Side-chain swaps in a minibinder against MraZ

The target was MraZ, a transcriptional regulator from a Betaproteobacteria bacterium.

Target sequence: MFEGAAALTLDDKGRLSMPARHRETLATQYEGRITLTRHPDRCLVIYPRPVWEAKRAELAQMPFEAREWVRIIVGSARSLELDSAGRVLVPAELRTVAGLERDVVLIGLENRLELWDAATRAEHEKAALEAGVPDAFKRFIF

Starting minibinder, 91 residues: RTYEEFLEEYLEVFRQSGGNREELERRMEEFKARLLEELAELRRRVREDPGDEEVRREYFLLIAFFIRILMSLDSPNVVRALYEAYERARQ

Predicted complex (target, then binder):
């Protein structure tokens, strides 16, 4: 179970060092196998591979009019593995679309993780708080 | 029915779960099934009256919402945080 937020940095090659608590879960329960893809909110989502397979099946249930969203999410998916040091290289194309630079925030969402550029995440949180809950809720989703 | 009503129902998933993770997960799956049914109904209405811009807007708003649910909003800690923020703002 992935919980909590961690402020991290990507190294010069774009590698993320997975926090030890998440690395242990991924290694022991998922063989270090993950899928990384883009999120509509300009972040990346990191799934254990079986969790991604279930999400892909759910996305396939979306109506035809959603096909561009589904194509973007599924088509951007990259199957990766943690290396022996618990690191994963975030592909350059995914770093670009999520606006990831050096400083990132990794957020645990129970069965998956989100990876955000730190400045982008801070702006989203500030905007949500200033807009009030109904508007913040709509903005968070849109 | 309306997109805003589904936003309220989303928050109700957490409240009705009483903080129980298994109950929240069960209710979230039921909510997702109801969203799929509503999407099918809205799709039918859009096809029957393509000039109804309001129904079309509701349809695409609900599509975008459901995608975000699948990607991250069906997480128990996210729905709790949104519910708590919503309750705080109402008071």
């Amino acid at each position: 179970m992935f919980e909590g937020a961690a402020a991290l940095t990507l190294d010069d090659k774009g590698r993320l060092s997975m926090p030890a608590r998440h690395r242990e879960t991924l290694a022991t329960q998922y063989e270090g196998r993950i899928t990384l893809t883009r999120h509509p909110d300009r972040c990346l989502v990191i799934y254990p591979r079986p969790v991604w397979e279930a999400k892909r099946a759910e996305l396939a249930q979306m109506p035809f009019e959603a096909r561009e969203w589904v194509r973007i999410i599924v088509g951007s998916a990259r199957s990766l593995e943690l290396d022996s040091a618990g690191r994963v290289l975030v592909p350059a194309e995914l770093r670009t679309v999520a606006g990831l630079e050096r400083d990132v925030v990794l957020i645990g969402l129970e069965n998956r993780l989100e990876l955000w550029d730190a400045a982008t995440r801070a702006e989203h949180e500030k905007a949500a708080l200033e807009a009030g809950v109904p508007d913040a809720f709509k903005r968070f989703i849109f | 029915r309306t997109y805003e009503e589904f936003l309220e129902e989303y928050l109700e998933v957490f409240r009705q779960s009483g903080g129980n993770r298994e109950e929240l997960e069960r209710r979230m799956e039921e909510f997702k099934a109801r969203l799929l049914e509503e999407l099918a109904e809205l799709r039918r209405r859009v096809r029957e009256d393509p000039g109804d811009e309001e129904v079309r807007r509701e349809y695409f708003l609900l599509i975008a919402f459901f995608i975000r649910i699948l990607m991250s909003l069906d997480s128990p800690n996210v729905v709790r945080a949104l519910y708590e923020a919503y309750e705080r703002a109402r008071q």

The site on MraZ combined a helical face running from Lys55 to Ile73, strand residues including His39 and Arg112, and the C-terminal tail. All structures and changes in binding were predicted computationally, and none was measured in the laboratory. Each step altered the template, meaning the best design so far, which was replaced only by a variant that ranked better. Swapped residues are always the binder's, and the partners they touch are the target's.

Step 1. A64K replaced an alanine in helix 3 that had no steady contact with MraZ. Predicted affinity fell sharply, and the variant could not be placed reliably. Lost contacts did not explain this, but a long, charged lysine may not have fitted among the interface residues of that helix.

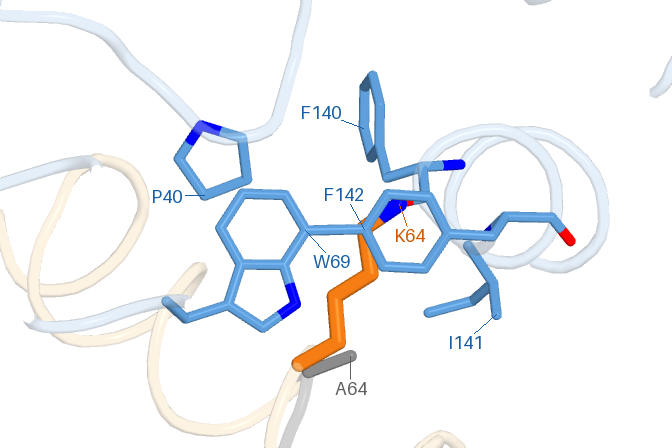
A64K beside target Pro40, Trp69 and Phe140, with the old side chain gray, the new one orange and target residues blue. Only one of the repeated predictions is pictured each time, with dashes for its possible hydrogen bonds; the text goes by what most predictions agree on, which may be fewer bonds.

Step 2. I63M and R68Q both altered helix 3. Ile63 had packed against target Pro63, Glu65 and Ala66, while Arg68 had formed a salt bridge with Asp41 and hydrogen bonds to the tail's backbone. The variant ranked far worse, with no dependable binding mode. Glutamine cannot form that salt bridge, although the flexible methionine may also have contributed.

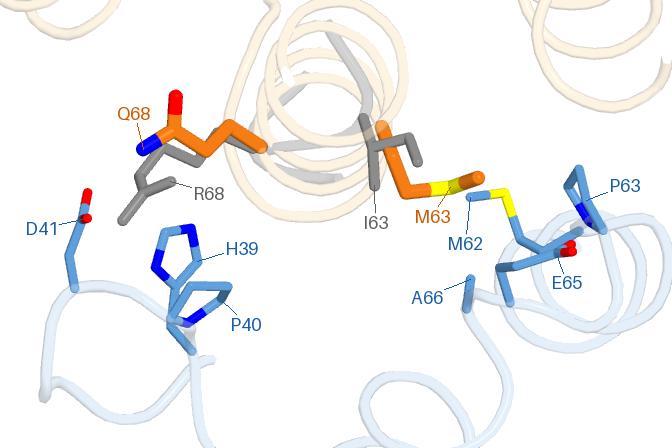
R68Q and I63M with target Asp41, Pro63, Glu65 and Ala66.

Step 3. I69Q changed a helix 3 residue that only grazed target Arg112. Predicted affinity decreased steeply, and the complex became uncertain. So marginal a contact offered little explanation; the isoleucine may instead have supported the binder's own hydrophobic core.

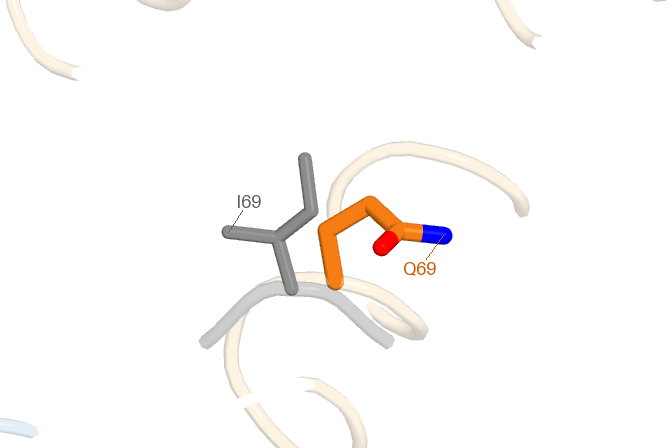
I69Q, with no target residue near enough to be drawn.

Step 4. F65Y was paired with S72L. Phe65 had rested on target Ile141, and Ser72, in the loop after helix 3, had hydrogen-bonded to His39 and Glu114. The pair ranked worse. Tyr65 lay against Phe142, while Leu72 touched His39 and Asp41 and bonded to Arg112 through its backbone. Trading a hydroxyl for hydrocarbon in this polar pocket was a plausible cost.

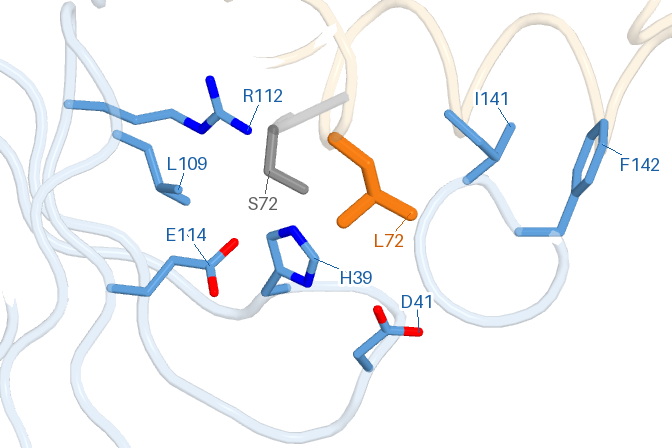
S72L with target His39, Asp41, Arg112 and Glu114.

Step 5. Y3N removed a helix 1 ring that lay on target Phe142, and I67R replaced a helix 3 contact with Met62 and Trp69. A large fall in predicted affinity followed, and no trustworthy pose emerged. Burying a charge against that nonpolar patch was the likelier cause, though neither swap was tested alone.

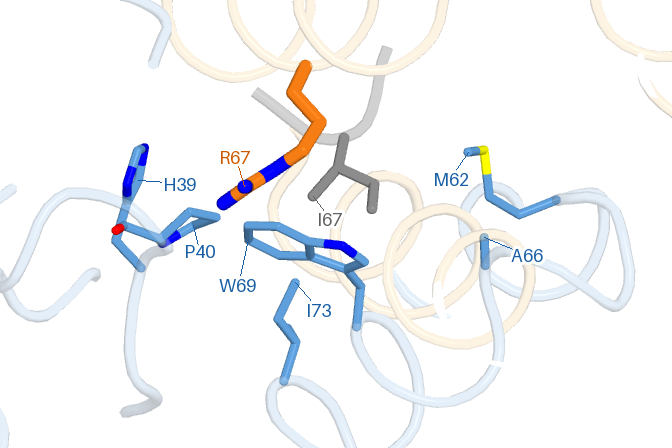
I67R, overlaid on the template's pose, with target Met62, Trp69 and Ile73.

Step 6. Y59I, S72E, L73A and A89Y were made together. Tyr59 had hydrogen-bonded to target Glu65, Ser72 to His39 and Glu114, and Leu73 and Ala89 had touched Ile141 and Val133, respectively. Predicted affinity decreased. In a shifted pose, Ile59 lacked the hydrogen bond, Ala73 had no steady partner, and Tyr89 reached Ile141 and Phe142. Glu72 still bonded to His39 but sat near Asp41 and Glu114, suggesting charge repulsion.

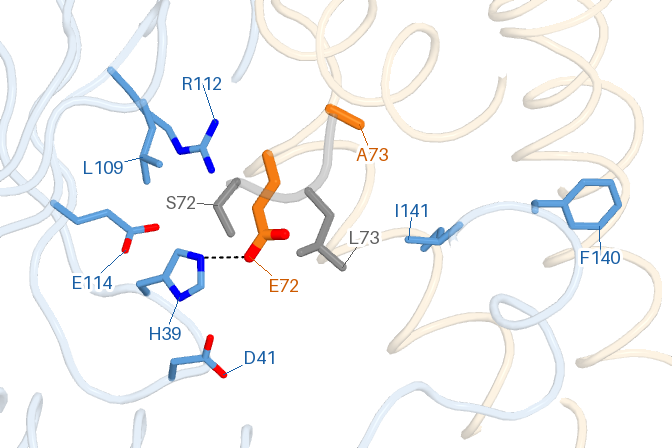
S72E and L73A with target His39, Asp41, Glu114 and Ile141.

Step 7. This step combined F60V, S72N, D74Y and A85Q. Phe60 had packed on target Glu65, Ser72 had bonded to His39 and Glu114, Asp74 had paired with Lys55 and Arg112, and Ala85 had brushed Val133. The design ranked much worse and could not be positioned with confidence. Removing the Asp74 charge was one possible cause among several.

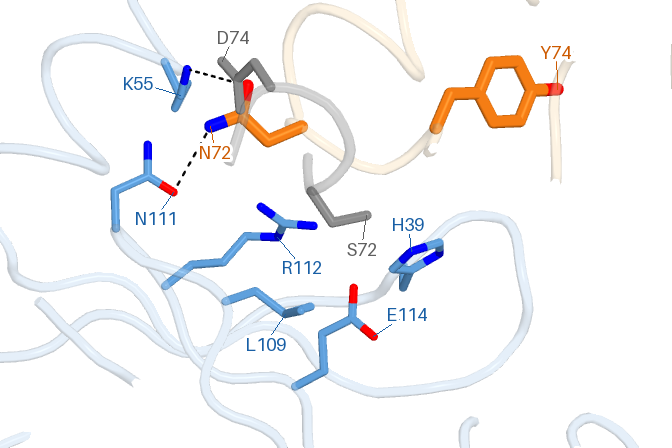
S72N and D74Y with target His39, Lys55, Arg112 and Glu114.

Step 8. R68M and S72D replaced the arginine linking target Asp41 to the tail and the serine bonded to His39 and Glu114. Predicted affinity fell. The binder shifted, with Met68 against Phe140 and Asp72 forming salt bridges to Lys55 and Arg112. These new pairings apparently did not make up for the original polar links.

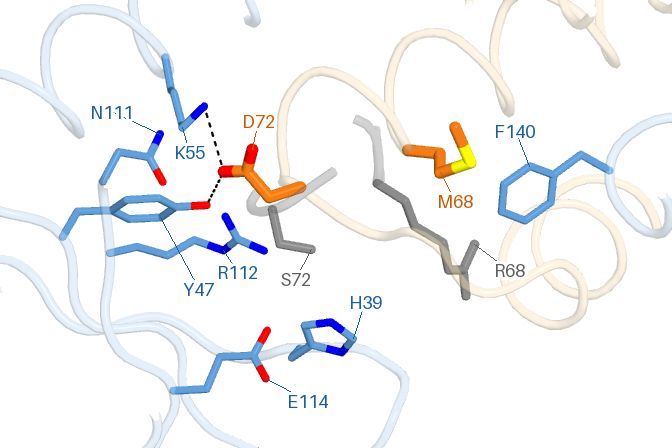
S72D and R68M with target His39, Lys55, Arg112 and Phe140.

Step 9. L7I altered a helix 1 contact with target Phe137 and Ile141, and R47E reversed a helix 2 charge paired with Glu65. The ranking was essentially unchanged, so the template stayed. Ile7 only skimmed Lys138, and Glu47 had no steady partner. Both original contacts seemed dispensable, perhaps because other binder residues also covered Phe137 and Glu65.

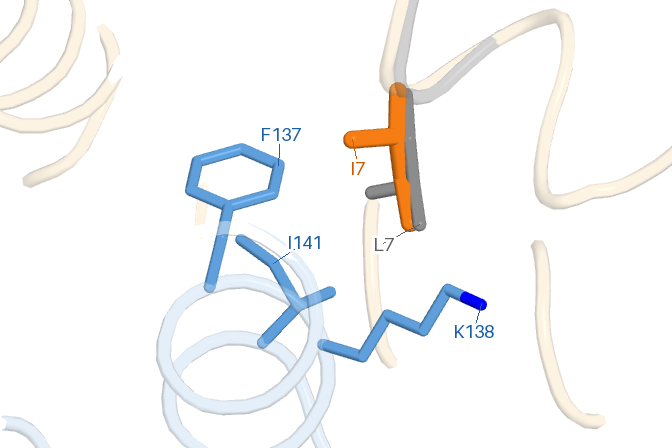
L7I with target Phe137, Lys138 and Ile141.

Step 10. L36M changed a helix 2 residue lying against target Gln61. Predicted affinity held about level, and the swap was not adopted. Methionine made the same contact, suggesting that either nonpolar side chain could serve.

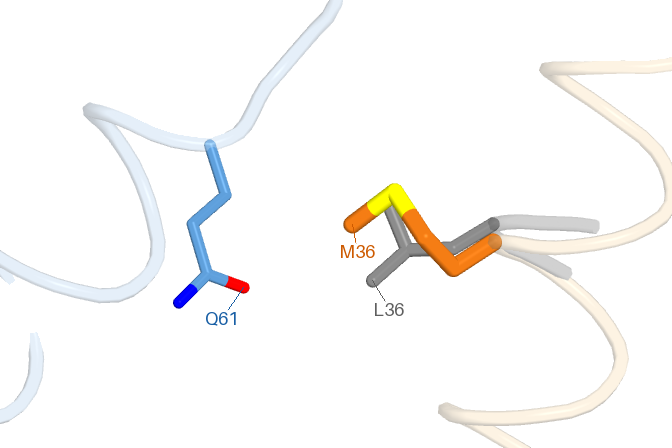
L36M with target Gln61.

Step 11. N77L replaced a helix 4 asparagine that hydrogen-bonded to the backbone of target Gly108 and touched Leu109 and Glu110. Predicted affinity increased, and the variant became the template. Leucine gave up that bond but kept both packing partners and added Glu3. A medium-sized nonpolar group probably suited the surface around Leu109.

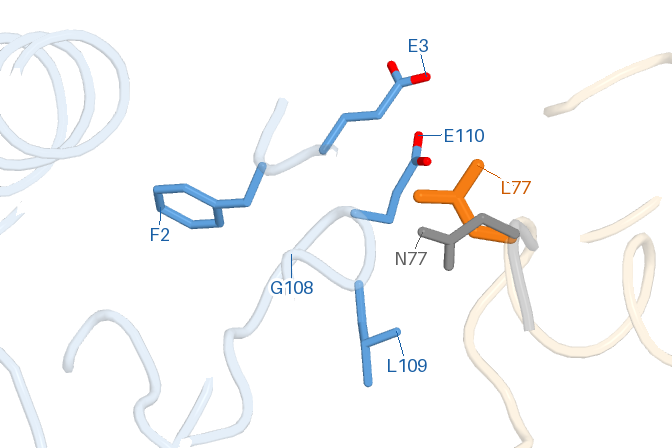
N77L with target Glu3, Gly108, Leu109 and Glu110.

Step 12. Y59F removed the hydroxyl bonded to target Glu65, while L70Q replaced a helix 3 leucine packed against Glu58, Leu59 and Met62. The result ranked far worse, and its placement was unreliable. The missing hydrogen bond, a polar amide on a largely nonpolar patch, or both could have been responsible.

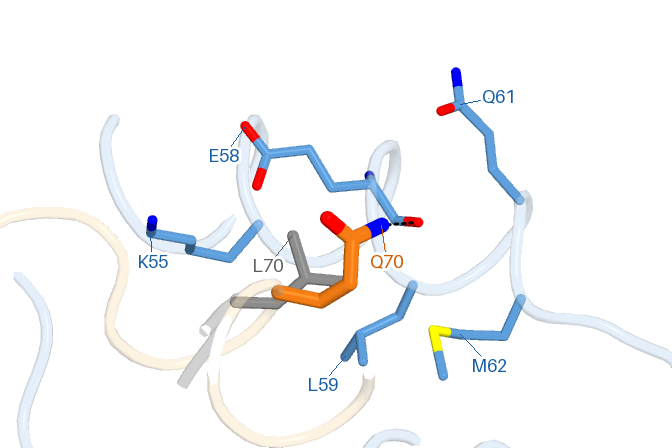
L70Q with target Glu58, Leu59 and Met62.

Step 13. Y10T and F65A removed aromatic rings that rested on target Phe137 and Ile141, respectively. The variant ranked worse. Thr10 and Ala65 scarcely reached the tail, so reduced hydrophobic coverage was the likely reason.

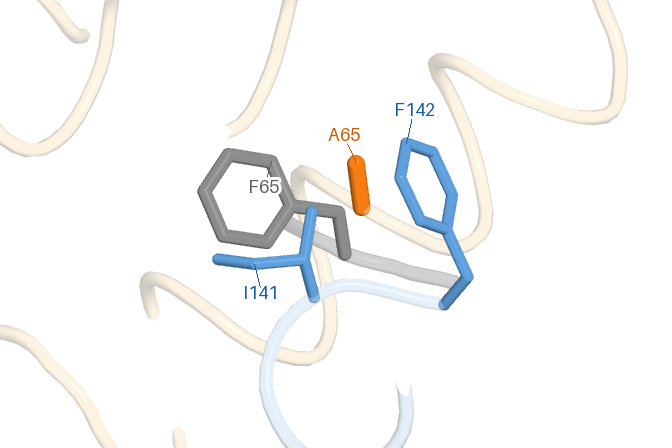
F65A with target Ile141 and Phe142.

Step 14. L61N and L70V changed two helix 3 leucines, the first touching target Phe142 and the second Glu58, Leu59 and Met62. Predicted affinity rose, and both swaps entered the template. Asn61 had no steady partner. Val70 kept a backbone hydrogen bond to Lys55 and packed on Lys55, Glu58 and Leu59, while binder Ile63 now reached Met62. The shorter valine may have allowed closer seating, but its effect was not isolated.

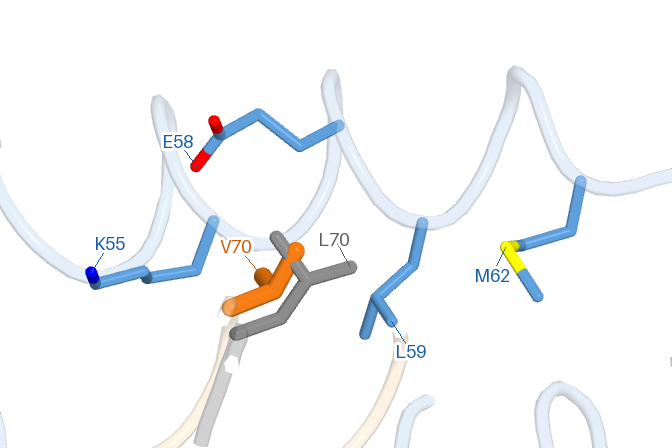
L70V with target Lys55, Glu58, Leu59 and Met62.

Step 15. L36R, F66Y, V70L and S75D came next. Leu36 had touched target Gln61, Phe66 had touched Met62, Val70 had packed on Lys55, Glu58 and Leu59, and loop residue Ser75 had skimmed Leu109 to Arg112. Predicted affinity dropped heavily. Arg36 lost its partner, Tyr66 stayed on Met62, and Leu70 no longer packed on Lys55, although Asp75 gained a salt bridge to Arg112. Binder Ile63 also left Met62, hinting at poorer seating of helix 3.

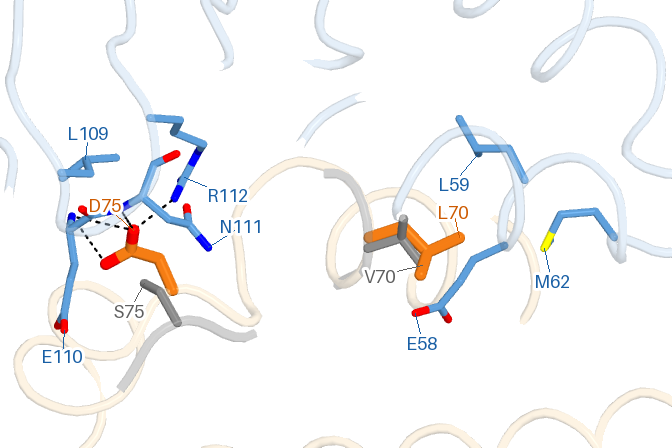
V70L and S75D with target Glu58, Leu59, Glu110 and Arg112.

Step 16. E4D, L11K, I67L and L77F were applied at once. Glu4 had paired with target Lys138, Leu11 had touched Phe137, Ile67 had packed on Met62 and Trp69, and Leu77 had lain on Glu110. The design ranked far worse. Asp4 and Lys11 largely lost the tail, Leu67 added Pro40 and Ile73, and Phe77 moved to Leu109. A loosened hold on the tail may have outweighed the extra packing.

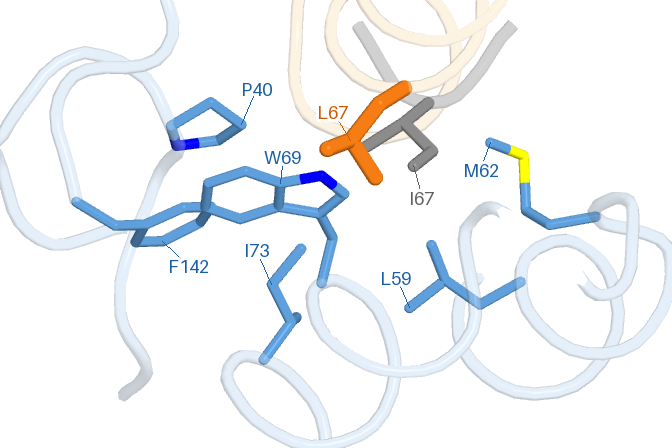
I67L with target Pro40, Met62, Trp69 and Ile73.

Step 17. E4P, L39F, F65H and D74E replaced residues that contacted target Lys138, Met62, Phe142 and Lys55, respectively. Predicted affinity decreased greatly, leaving no credible pose to inspect. Proline could have disturbed helix 1, and histidine made a hydrophobic contact more polar, but the causes could not be separated.

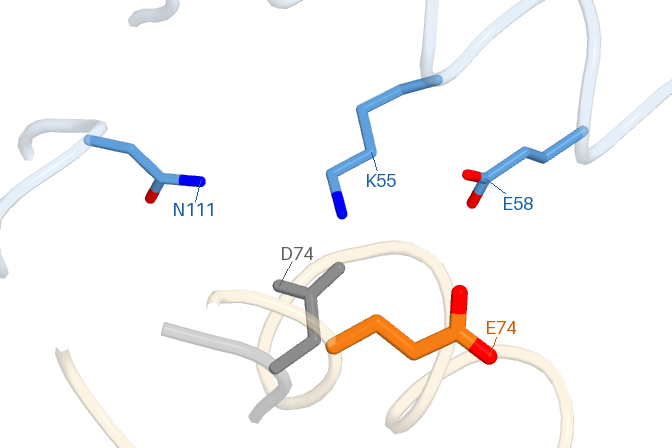
D74E with target Lys55, Glu58 and Asn111.

Step 18. Y3S, R21G, E29N and S75T were introduced together. Tyr3 had rested on target Phe142, Arg21 had paired with Glu110, Glu29 had sat near the like-charged Glu58, and Ser75 had only grazed the Glu110 loop. The variant ranked better and became the template. Ser3 touched Phe137, Gly21 and Asn29 had no steady partners, and Thr75 hydrogen-bonded to Glu110 while packing on it and Asn111. Binder Phe60 and Ile63 also reached Trp69. Firmer loop contact and relieved repulsion were both plausible contributors.

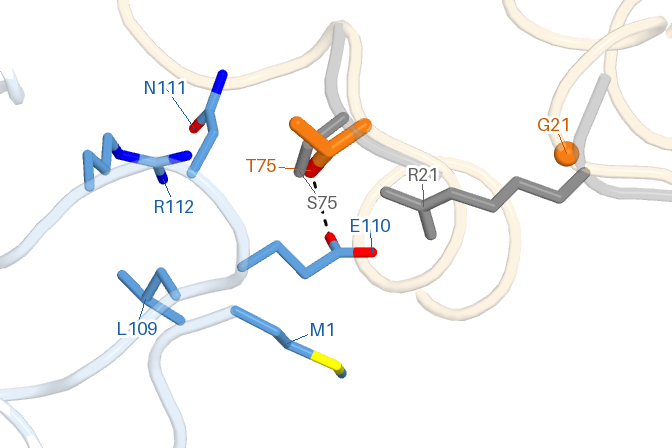
S75T and R21G with target Glu110, Asn111 and Arg112.

Step 19. F65L, R68G, V70L and T75S shortened three side chains and lengthened one. Phe65 had packed on target Ala136 and Phe137, Arg68 had linked Asp41 to the tail, Val70 had lain on Lys55, Glu58 and Leu59, and Thr75 had bonded to Glu110. Predicted affinity fell steeply, and no convincing complex was found. Glycine removed the arginine's links and may have weakened helix 3, though the other swaps could have shared the cost.

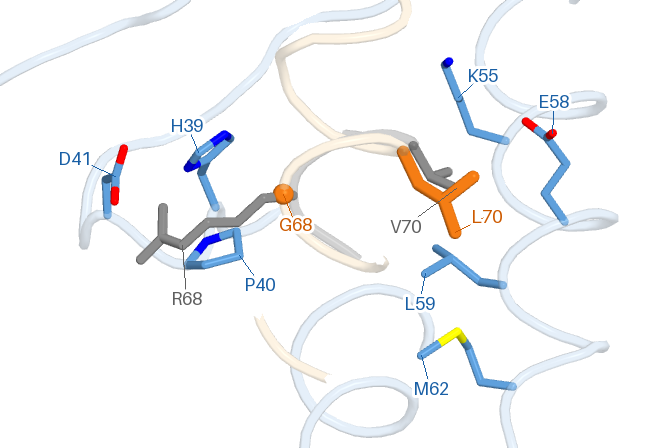
V70L and R68G with target Asp41, Lys55, Glu58 and Leu59.

The best design came from step 18 and carried Y3S, R21G, E29N, L61N, L70V, S75T and N77L. It ranked far better than the start, and its predicted interface was confident.

Final sequence: RTSEEFLEEYLEVFRQSGGNGEELERRMNEFKARLLEELAELRRRVREDPGDEEVRREYFNLIAFFIRIVMSLDTPLVVRALYEAYERARQ

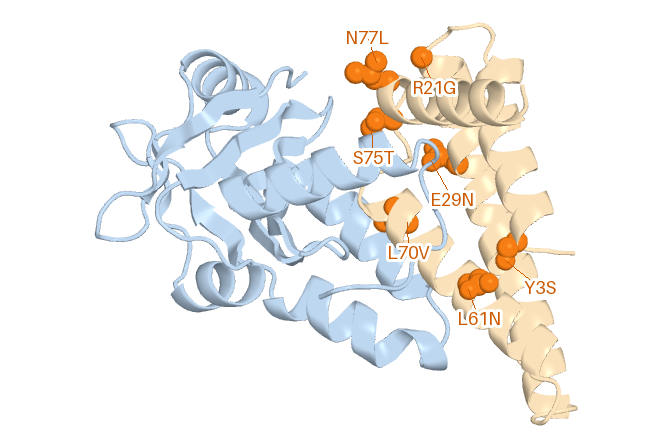
The final complex, with the target pale blue, the binder pale orange and side chains differing from the start as orange spheres.

Overall, the predictions favored a largely nonpolar helix 3 against the target's helical face. Binder Ile63, Phe66, Ile67 and Val70 covered the region around target Leu59, Met62 and Trp69, with small Ala64 and aromatic Phe65 facing the tail and Ile69 probably supporting the fold. Polar support came from binder Arg68 at target Asp41, Ser72 at His39, Asp74 at Lys55 and Tyr59 at Glu65. Binder Thr75 and Leu77 suited the Glu110 loop.

The predictions disfavored lysine at binder position 64 and glutamine at 69, each tested alone. Every variant replacing binder Phe65, Ile67, Arg68, Ser72 or Asp74 also ranked worse, although always alongside other swaps. Outlying positions such as 7 and 47 appeared more forgiving, and added salt bridges did not by themselves ensure higher predicted affinity.